Designing a minibinder for a PaaI family thioesterase

An isoleucine near the end of the target chain sits on a helix, with a valine, a tyrosine and an arginine from the starting binder gathered around it. It marks one part of a broad site on a PaaI family thioesterase from Myxococcia. The binder is a 70-residue miniprotein with an opening loop and three helices.

Target sequence: MTASKKYAIEPLFGEPASIDLVDHIPHCRYLDIEMVSAWPCEATAKVPYREELVGDPSRGVVFGGVITTLIDQTCGVATLCSLEELAAIATIDLRIDYLRAAEPGLDLVCRAECYKLTKHVAFLRAVAFDRSIDDPFASTVGTFMIGANPTEQPLKKLAEERIRAAGRK

Starting binder sequence: GSSFPPFFSTDTFVRQLARLVESYRKAKAEEDEDPEEAERLMRRIISLLQFYVDNFGPEALEELFDRALS

The two are predicted to dock like this:
């Protein structure tokens, strides 16, 4: 029997409705970022179009902060999708090449992939698009810091006690 | 704070913890044959709990356990 890699969020793969970015990320409720998919080492998310996303009503140009936030969140999810053990992550760097303006009136979609994982750093690439992934309006490479795995005795003891107590019922 | 905002809802963490605990119980019952699996699963549980505490605070752990182990 060949052992396969086990991902920390494996139960959530293929179930994007189980991933909700709104409860504890207040700025995301203004963007309504929705998960489209999450798979090993990759994630796709979107921002449904709304008039409030436009920075200059006369030109119809989407706020750059909307695009940056979508990309950062999608890359963060892709990073978590690559880990065998959940850990705190933080953006080290995102380099975004804006290839053209996003077309107003269309949903904004980002697909991110973690293409290399070391102990302390995840390497991401992503594209943002409106109509087709083959014609992105932004292309990104980035890096995320991966926190140390916790080994705290208090959390281990707490978990063991609660698991044992629940099992006696 | 400086920590990355959680991208999963609390419901998501409840579901993940419940699955990890179920797998851990099965691995623990077979620990003599494969002790490494039970240890690996416990480390994943601890990592999830630490991640949860970092993003939602330690006071939220009791509700997480209550929902996941009910």
């Amino acid at each position: 029997m060949t052992a396969s890699k086990k991902y920390a969020i494996e139960p959530l793969f293929g179930e994007p409705a189980s991933i909700d970015l709104v409860d504890h990320i207040p700025h995301c409720r203004y963007l309504d970022i929705e998960m489209v998919s999450a798979w090993p080492c990759e994630a796709t998310a979107k921002v449904p179009y709304r008039e409030e996303l436009v920075g200059d009503p006369s030109r119809g140009v989407v706020f750059g902060g909307v695009i940056t936030t979508l990309i950062d969140q999608t890359c963060g999810v892709a990073t978590l999708c690559s880990l065998e053990e959940l850990a705190a992550i933080a953006t080290i760097d995102l380099r975004i090449d804006y290839l053209r303006a996003a077309e107003p009136g269309l949903d904004l979609v980002c697909r991110a992939e973690c293409y290399k994982l070391t102990k302390h750093v995840a390497f991401l690439r992503a594209v943002a698009f409106d109509r087709s992934i083959d014609d992105p309006f932004a292309s990104t490479v980035g890096t995320f810091m991966i926190g140390a795995n916790p080994t705290e005795q208090p959390l281990k003891k707490l978990a063991e006690e609660r698991i044992r107590a629940a099992g006696r019922k | 704070g400086s920590s990355f905002p959680p991208f999963f809802s609390t419901d998501t963490f409840v579901r993940q913890l419940a699955r990890l605990v179920e797998s851990y119980r099965k691995a623990k019952a077979e620990e003599d044959e494969d002790p490494e699996e039970a240890e690996r699963l416990m480390r994943r549980i601890i990592s999830l709990l630490q991640f949860y505490v970092d993003n939602f605070g330690p006071e939220a752990l009791e509700e997480l356990f209550d929902r996941a182990l009910s």

All structures and outcomes here are computed predictions, and real binding may differ. Mutations are always in the binder. Each design is made from the running best and compared with it, beginning with the starting binder.

1. What does Phe65→Glu do in the binder's third helix, where the ring lies against the target's Leu158, Ala159 and Arg162? Predicted binding is far weaker, and the model cannot place the binder with confidence. Glutamate could in principle pair with arginine, but the likely cost is greater: a broad nonpolar contact disappears, and a charge arrives beside leucine and alanine. The starting binder remains the running best.

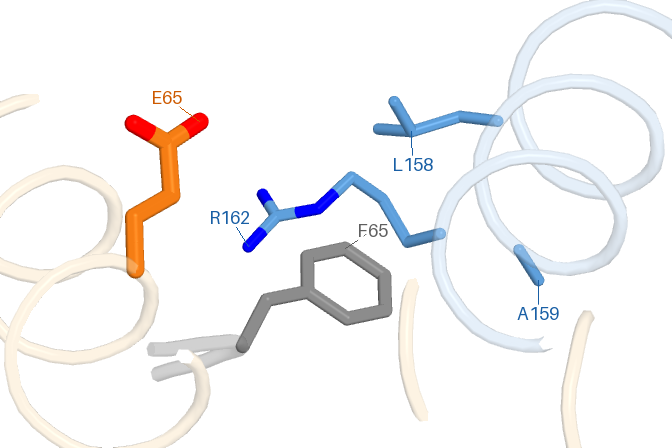
Phe65→Glu is laid onto the earlier pose near the target's Leu158, Ala159 and Arg162, with the old side chain in gray, the new one in orange and target residues in blue. The close-ups each come from a single predicted structure, whose polar contacts are dashed; a bond that most other predictions lack is treated as absent in the text.

2. How does Ser47→Ala fare in the second helix, where serine rests against Glu85 in a target loop? The design ranks lower and is dropped. Its position on the target is uncertain, so no new contacts can be trusted. Alanine lacks only the hydroxyl, which suggests that a small polar group suits this spot beside the loop.

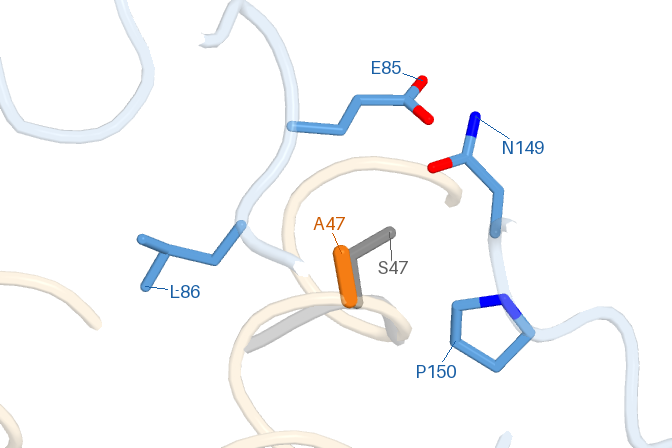
Ser47→Ala is laid onto the earlier pose beside the target's Glu85, Leu86, Asn149 and Pro150.

3. Next door, the binder's Leu48 touches the target's Leu86, so what follows from Leu48→His? The ranking is about the same, and the running best stays. Histidine still meets Leu86, perhaps using its flat ring to cover what leucine covered. Elsewhere, the binder's Arg44 loses a hydrogen bond to the backbone of the target's Glu84, and the binder's Asp66 loses a salt bridge to the target's Arg162, with no evident net cost.

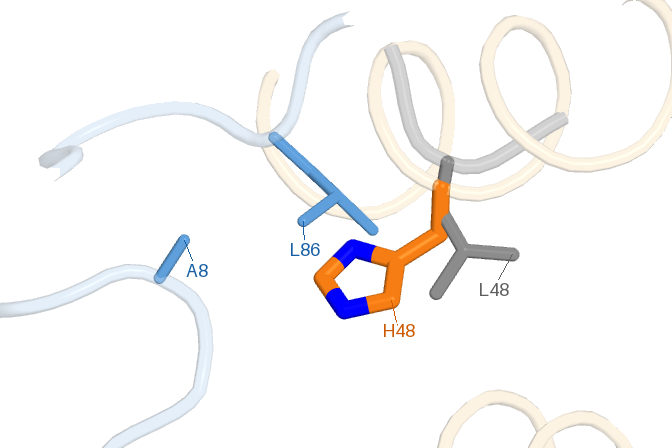
Leu48→His is shown with the target's Ala8 and Leu86.

4. What about Leu48→Met, at that same contact with the target's Leu86? This mutation is predicted to weaken binding and is not kept. No reliable arrangement of the complex emerges. Since histidine is tolerated, being nonpolar cannot be the whole requirement. A compact side chain may fit better than long, flexible methionine.

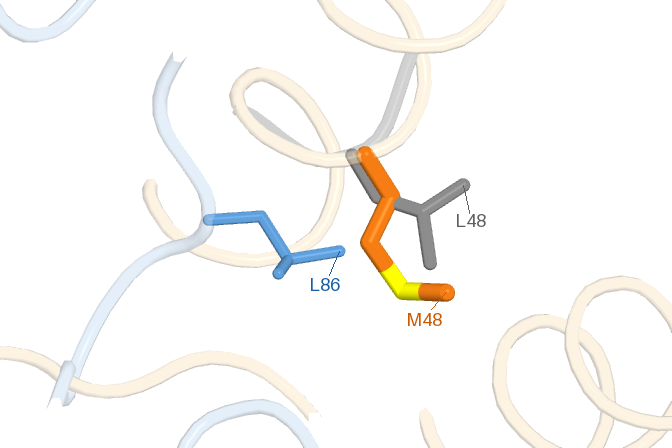
Leu48→Met is laid onto the earlier pose next to the target's Leu86.

5. What happens with Leu49→Ile/Leu61→Asp? Leu49, in the second helix, grazes the target's Leu155 and Ala159, while Leu61, in the third, grazes the target's Leu155 and Leu158. The pair is expected to hurt and is set aside. The model is unsure where the binder sits. Such light contacts explain little, though a charge in nonpolar surroundings or altered packing between the binder's helices could be responsible.

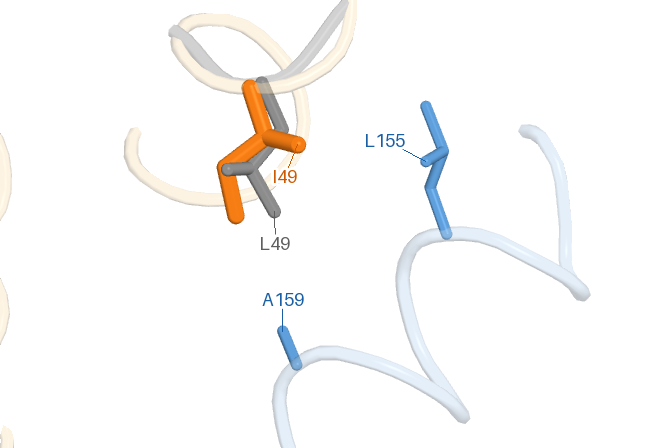
Leu49→Ile is laid onto the earlier pose near the target's Leu155 and Ala159.

6. How does the model respond to Arg44→Asp, where the second-helix arginine leans on the target's Lys6 and hydrogen-bonds to the backbone of its Glu84? It finds the design less likely to bind and gives no dependable placement. Aspartate is short, cannot donate that hydrogen bond, and would bring negative charge toward the target's Glu84 and Glu85. These drawbacks probably outweigh any attraction to Lys6. Arg44 stays.

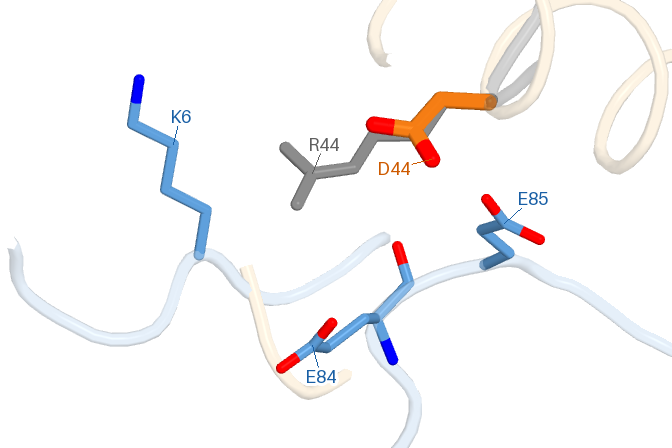
Arg44→Asp is laid onto the earlier pose among the target's Lys6, Glu84 and Glu85.

7. Further along that helix, Gln50 lies against the target's Pro150 and Leu155, so what does Gln50→Arg bring? Predicted binding is weaker, and glutamine is retained. The modelled complex is too uncertain to read contacts from. A longer, charged side chain may be awkward against these nonpolar neighbors, even with the target's Glu152 nearby.

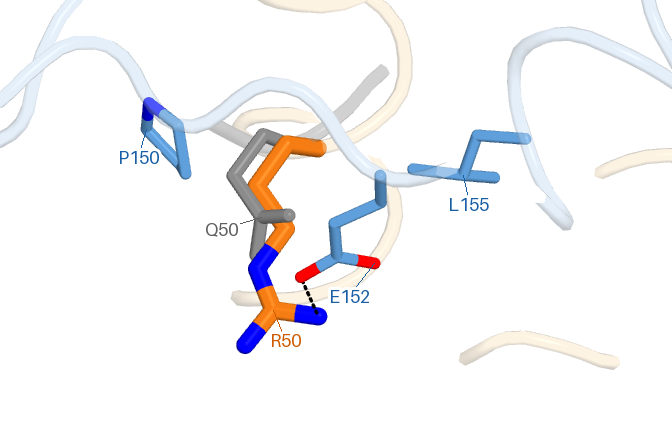
Gln50→Arg is shown with the target's Pro150, Glu152 and Leu155.

8. What is the effect of Arg15→Ser/Arg44→His? Arg15, in the first helix, only brushes the target's Leu12 and Ser18, while Arg44 reaches the target's Lys6 and the Glu84 backbone. The design ranks lower, without a trustworthy binding position, and is discarded. Histidine, like aspartate, lacks arginine's reach, which may be the shared problem at position 44. The loss of Arg15 could also contribute.

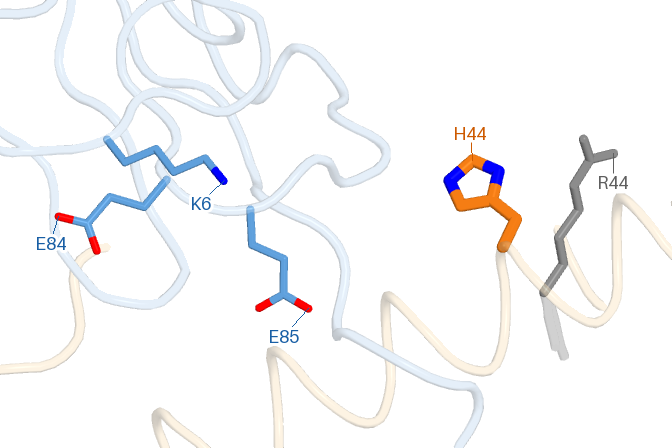
Arg44→His is shown with the target's Lys6, Glu84 and Glu85.

9. Where does Ile45→Tyr/Leu49→Gln lead? Both sit in the second helix, Ile45 lightly touching the target's Ala159 and Ile163, and Leu49 its Leu155 and Ala159. By the model, this design is much less likely to bind, and it is dropped. No convincing complex forms. A bulky ring and a polar amide may disturb the nonpolar layer between the binder and this target helix, but their effects cannot be separated.

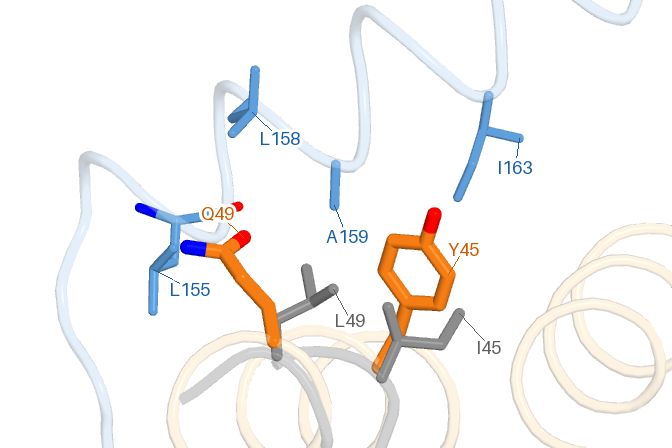
Ile45→Tyr/Leu49→Gln is laid onto the earlier pose by the target's Leu155, Leu158, Ala159 and Ile163.

10. What comes of Gln16→Leu/Lys28→Glu in the first helix? Gln16 touches the target's Pro11 and hydrogen-bonds to its Ala8 backbone, while Lys28 has no lasting contact with the target. Predicted binding is far stronger, and this becomes the running best. Leu16 gives up the hydrogen bond and nestles against the target's Ile9, Pro11 and Leu12, while Glu28 still makes no steady contact. The binder's Phe8 now reaches the target's Leu21, and its Thr12 bonds to the backbone of the target's Asp20, although some packing elsewhere is lost. Matching leucine to a nonpolar patch is a plausible reason, but neither mutation is tested alone.

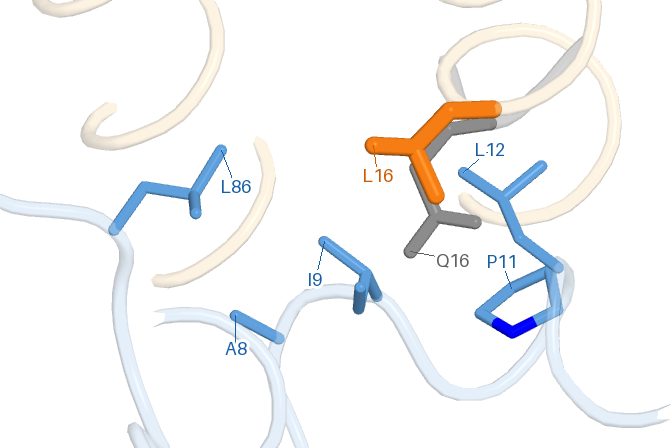
Gln16→Leu is shown with the target's Ala8, Ile9, Pro11, Leu12 and Leu86.

11. How does Ser9→Ile/Arg19→Tyr compare? Ser9, in the opening loop, touches the target's Asp20 and shares a backbone hydrogen bond with it. Arg19, in the first helix, rests on the target's Pro11, bonds to its backbone and forms a salt bridge with the target's Glu15. The design ranks far lower and is not kept. Ile9 preserves the backbone bond and also touches the target's Val22, while Tyr19 keeps only the packing on Pro11. The binder's Phe8 loses the target's Leu21, and its Thr12 and Arg15 lose the target's Ser18. The larger side chains may unsettle this region, though either could be responsible.

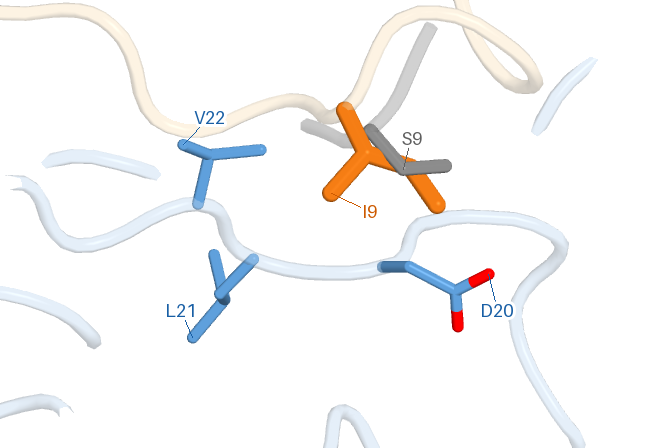
Ser9→Ile is shown with the target's Asp20, Leu21 and Val22.

12. What does Ile46→Val change in the second helix, where isoleucine presses on the target's Lys156? It is expected to help, and the design takes over as the running best. Valine touches both Leu155 and Lys156 of the target, and the binder's Met42 regains contact with Lys156, while its Phe7 loses the target's Gln73. Removing one carbon probably lets the two helices settle together more comfortably.

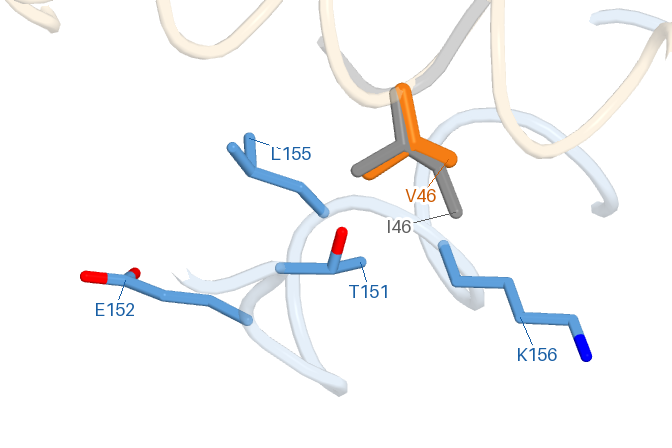
Ile46→Val is shown with the target's Thr151, Glu152, Leu155 and Lys156.

13. What results from Arg19→Pro/Glu62→Asp? Arg19 engages the target's Pro11 and Glu15, and Glu62, in the third helix, forms a salt bridge with the target's Arg162. Predicted binding is essentially unchanged, so the running best stands. Asp62 keeps the salt bridge, while Pro19 merely skims Pro11. This is surprising, since proline usually strains a helix. Arg19's polar contacts appear dispensable here, so their loss alone may not explain design 11.

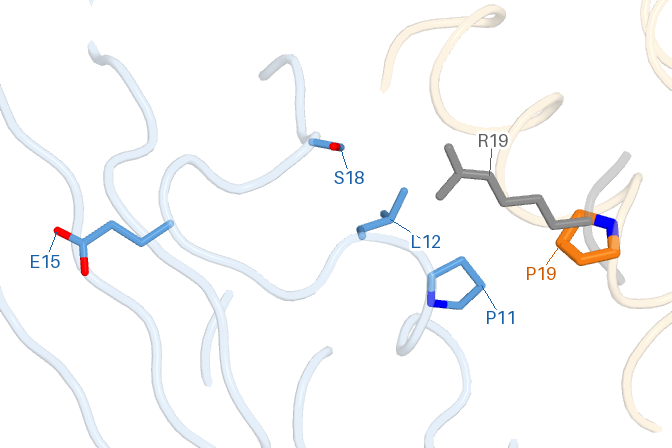
Arg19→Pro is shown with the target's Pro11, Leu12, Glu15 and Ser18.

14. How does Ile45→Glu/Leu49→Ala turn out, given that Ile45 grazes the target's Ala159 and Ile163, and Leu49 now rests on its Leu155? The pair is predicted to weaken binding greatly and is dropped. The binder has no well-defined position. As in design 9, two sizable aliphatic side chains are replaced together, so they may support the binder's fold as well as its interface.

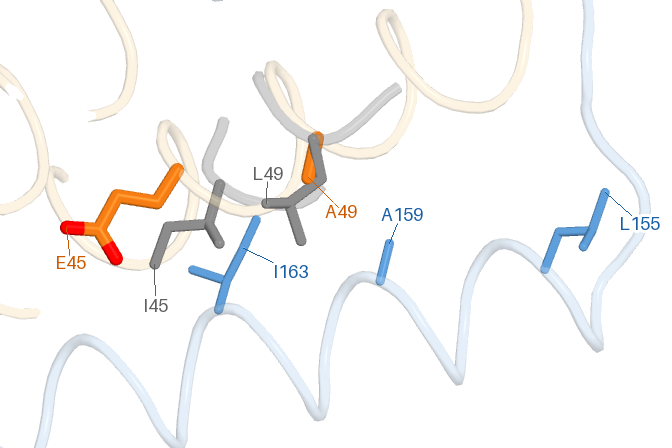
Ile45→Glu/Leu49→Ala is shown with the target's Leu155, Ala159 and Ile163.

15. What does Ser47→Arg do, now that the serine both touches the target's Glu85 and hydrogen-bonds to its Leu86 backbone? The design ranks lower, and serine stays. Arg47 forms a salt bridge with Glu85 and touches the target's Leu86 and Asn149, but the backbone bond is gone, and the binder's Arg43 loses its own bridge to Glu85. The new bridge may simply replace the old one. Alanine and arginine both lack the hydroxyl, which points to a role for it.

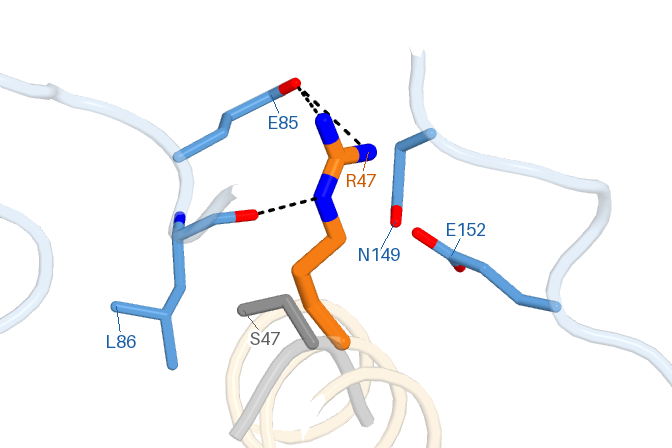
Ser47→Arg is shown with the target's Glu85, Leu86, Asn149 and Glu152.

16. How does Phe56→Asn fare in the second helix, where the ring meets the target's His24? The ranking hardly moves, and the running best is retained. Asparagine makes no persistent contact with the target, which suggests that the ring's contact contributes little.

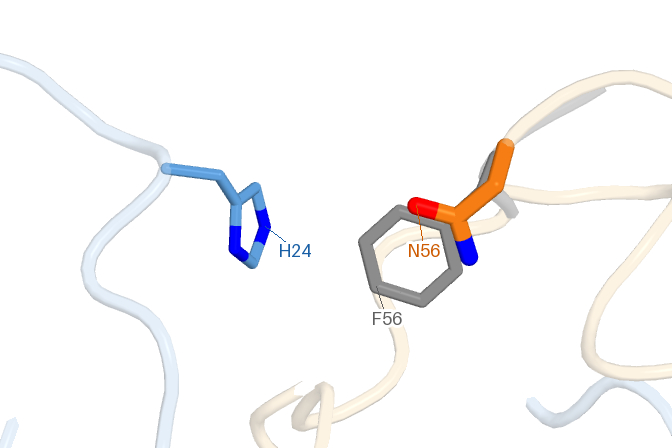
Phe56→Asn is shown with the target's His24.

17. What follows from Phe7→Tyr in the opening loop, where the residue shares a backbone hydrogen bond with the target's Val22? Predicted binding is stronger, making this the running best. Tyrosine keeps that bond and lies against the target's Gln73, Gly76, Leu80 and Ile89. The binder's Phe4 gains contact with the target's Ala88, Ile89 and Ala90, although its Arg44 loses bonds to the target's Lys6 and Glu84 backbones. No hydrogen bond from the new hydroxyl is evident, so better seating of the ring and loop is the likelier reason.

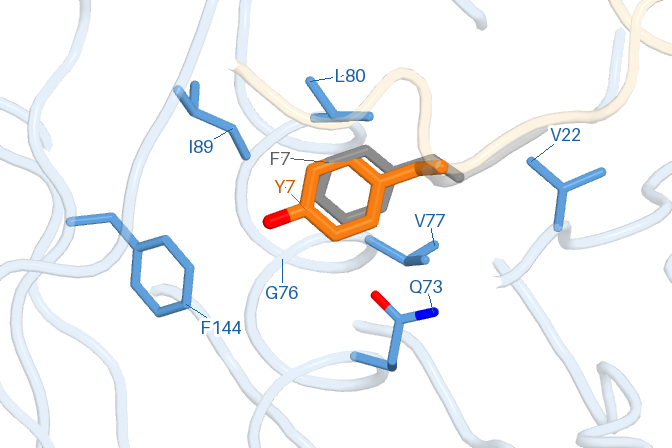
Phe7→Tyr is shown with the target's Val22, Gln73, Gly76, Val77, Leu80, Ile89 and Phe144.

The best design overall carries Phe7→Tyr/Gln16→Leu/Lys28→Glu/Ile46→Val. It ranks far higher than the starting binder, and the model is confident of its interface.

Final binder sequence: GSSFPPYFSTDTFVRLLARLVESYRKAEAEEDEDPEEAERLMRRIVSLLQFYVDNFGPEALEELFDRALS

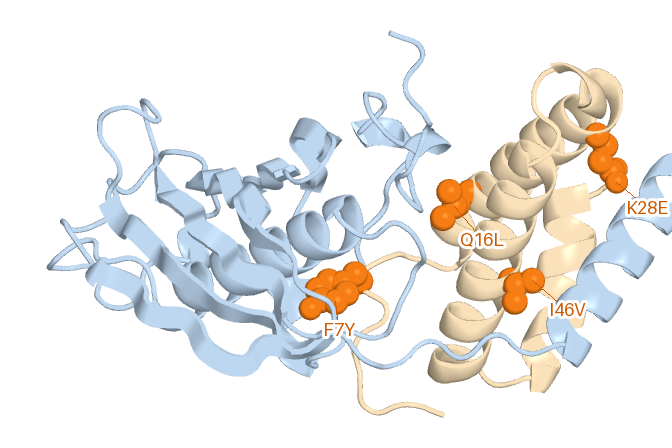
The final complex has the target in pale blue, the binder in pale orange and the side chains that differ from the start as orange spheres.

The predictions favor a binder that covers several nonpolar patches on this target. In the binder's opening loop, they favor tyrosine at 7, between Phe4 and Phe8, with backbone hydrogen bonds to the target's Asp20 and Val22. Leucine at binder position 16 appears to suit the target's Ile9, Pro11 and Leu12, though it is only tested together with Glu28. Along the target helix from Leu155 to Ile163, they favor the binder's Phe65, a small Val46, an uncharged Gln50, and Ile45 and Leu49 kept as a pair. The binder's Val21, Tyr24 and Arg25 surround the target's Ile163 but are untested.

At the target's loop around Glu85 and Leu86, the predictions favor a small hydroxyl at binder position 47, a long arginine at 44, and leucine or histidine rather than methionine at 48. Binder positions 19 and 56 look more forgiving, as does the length of the acid at 62. The predictions argue against placing charges on the nonpolar patches, bringing an acid toward the target's Glu84 and Glu85, or adding a salt bridge that displaces an existing one.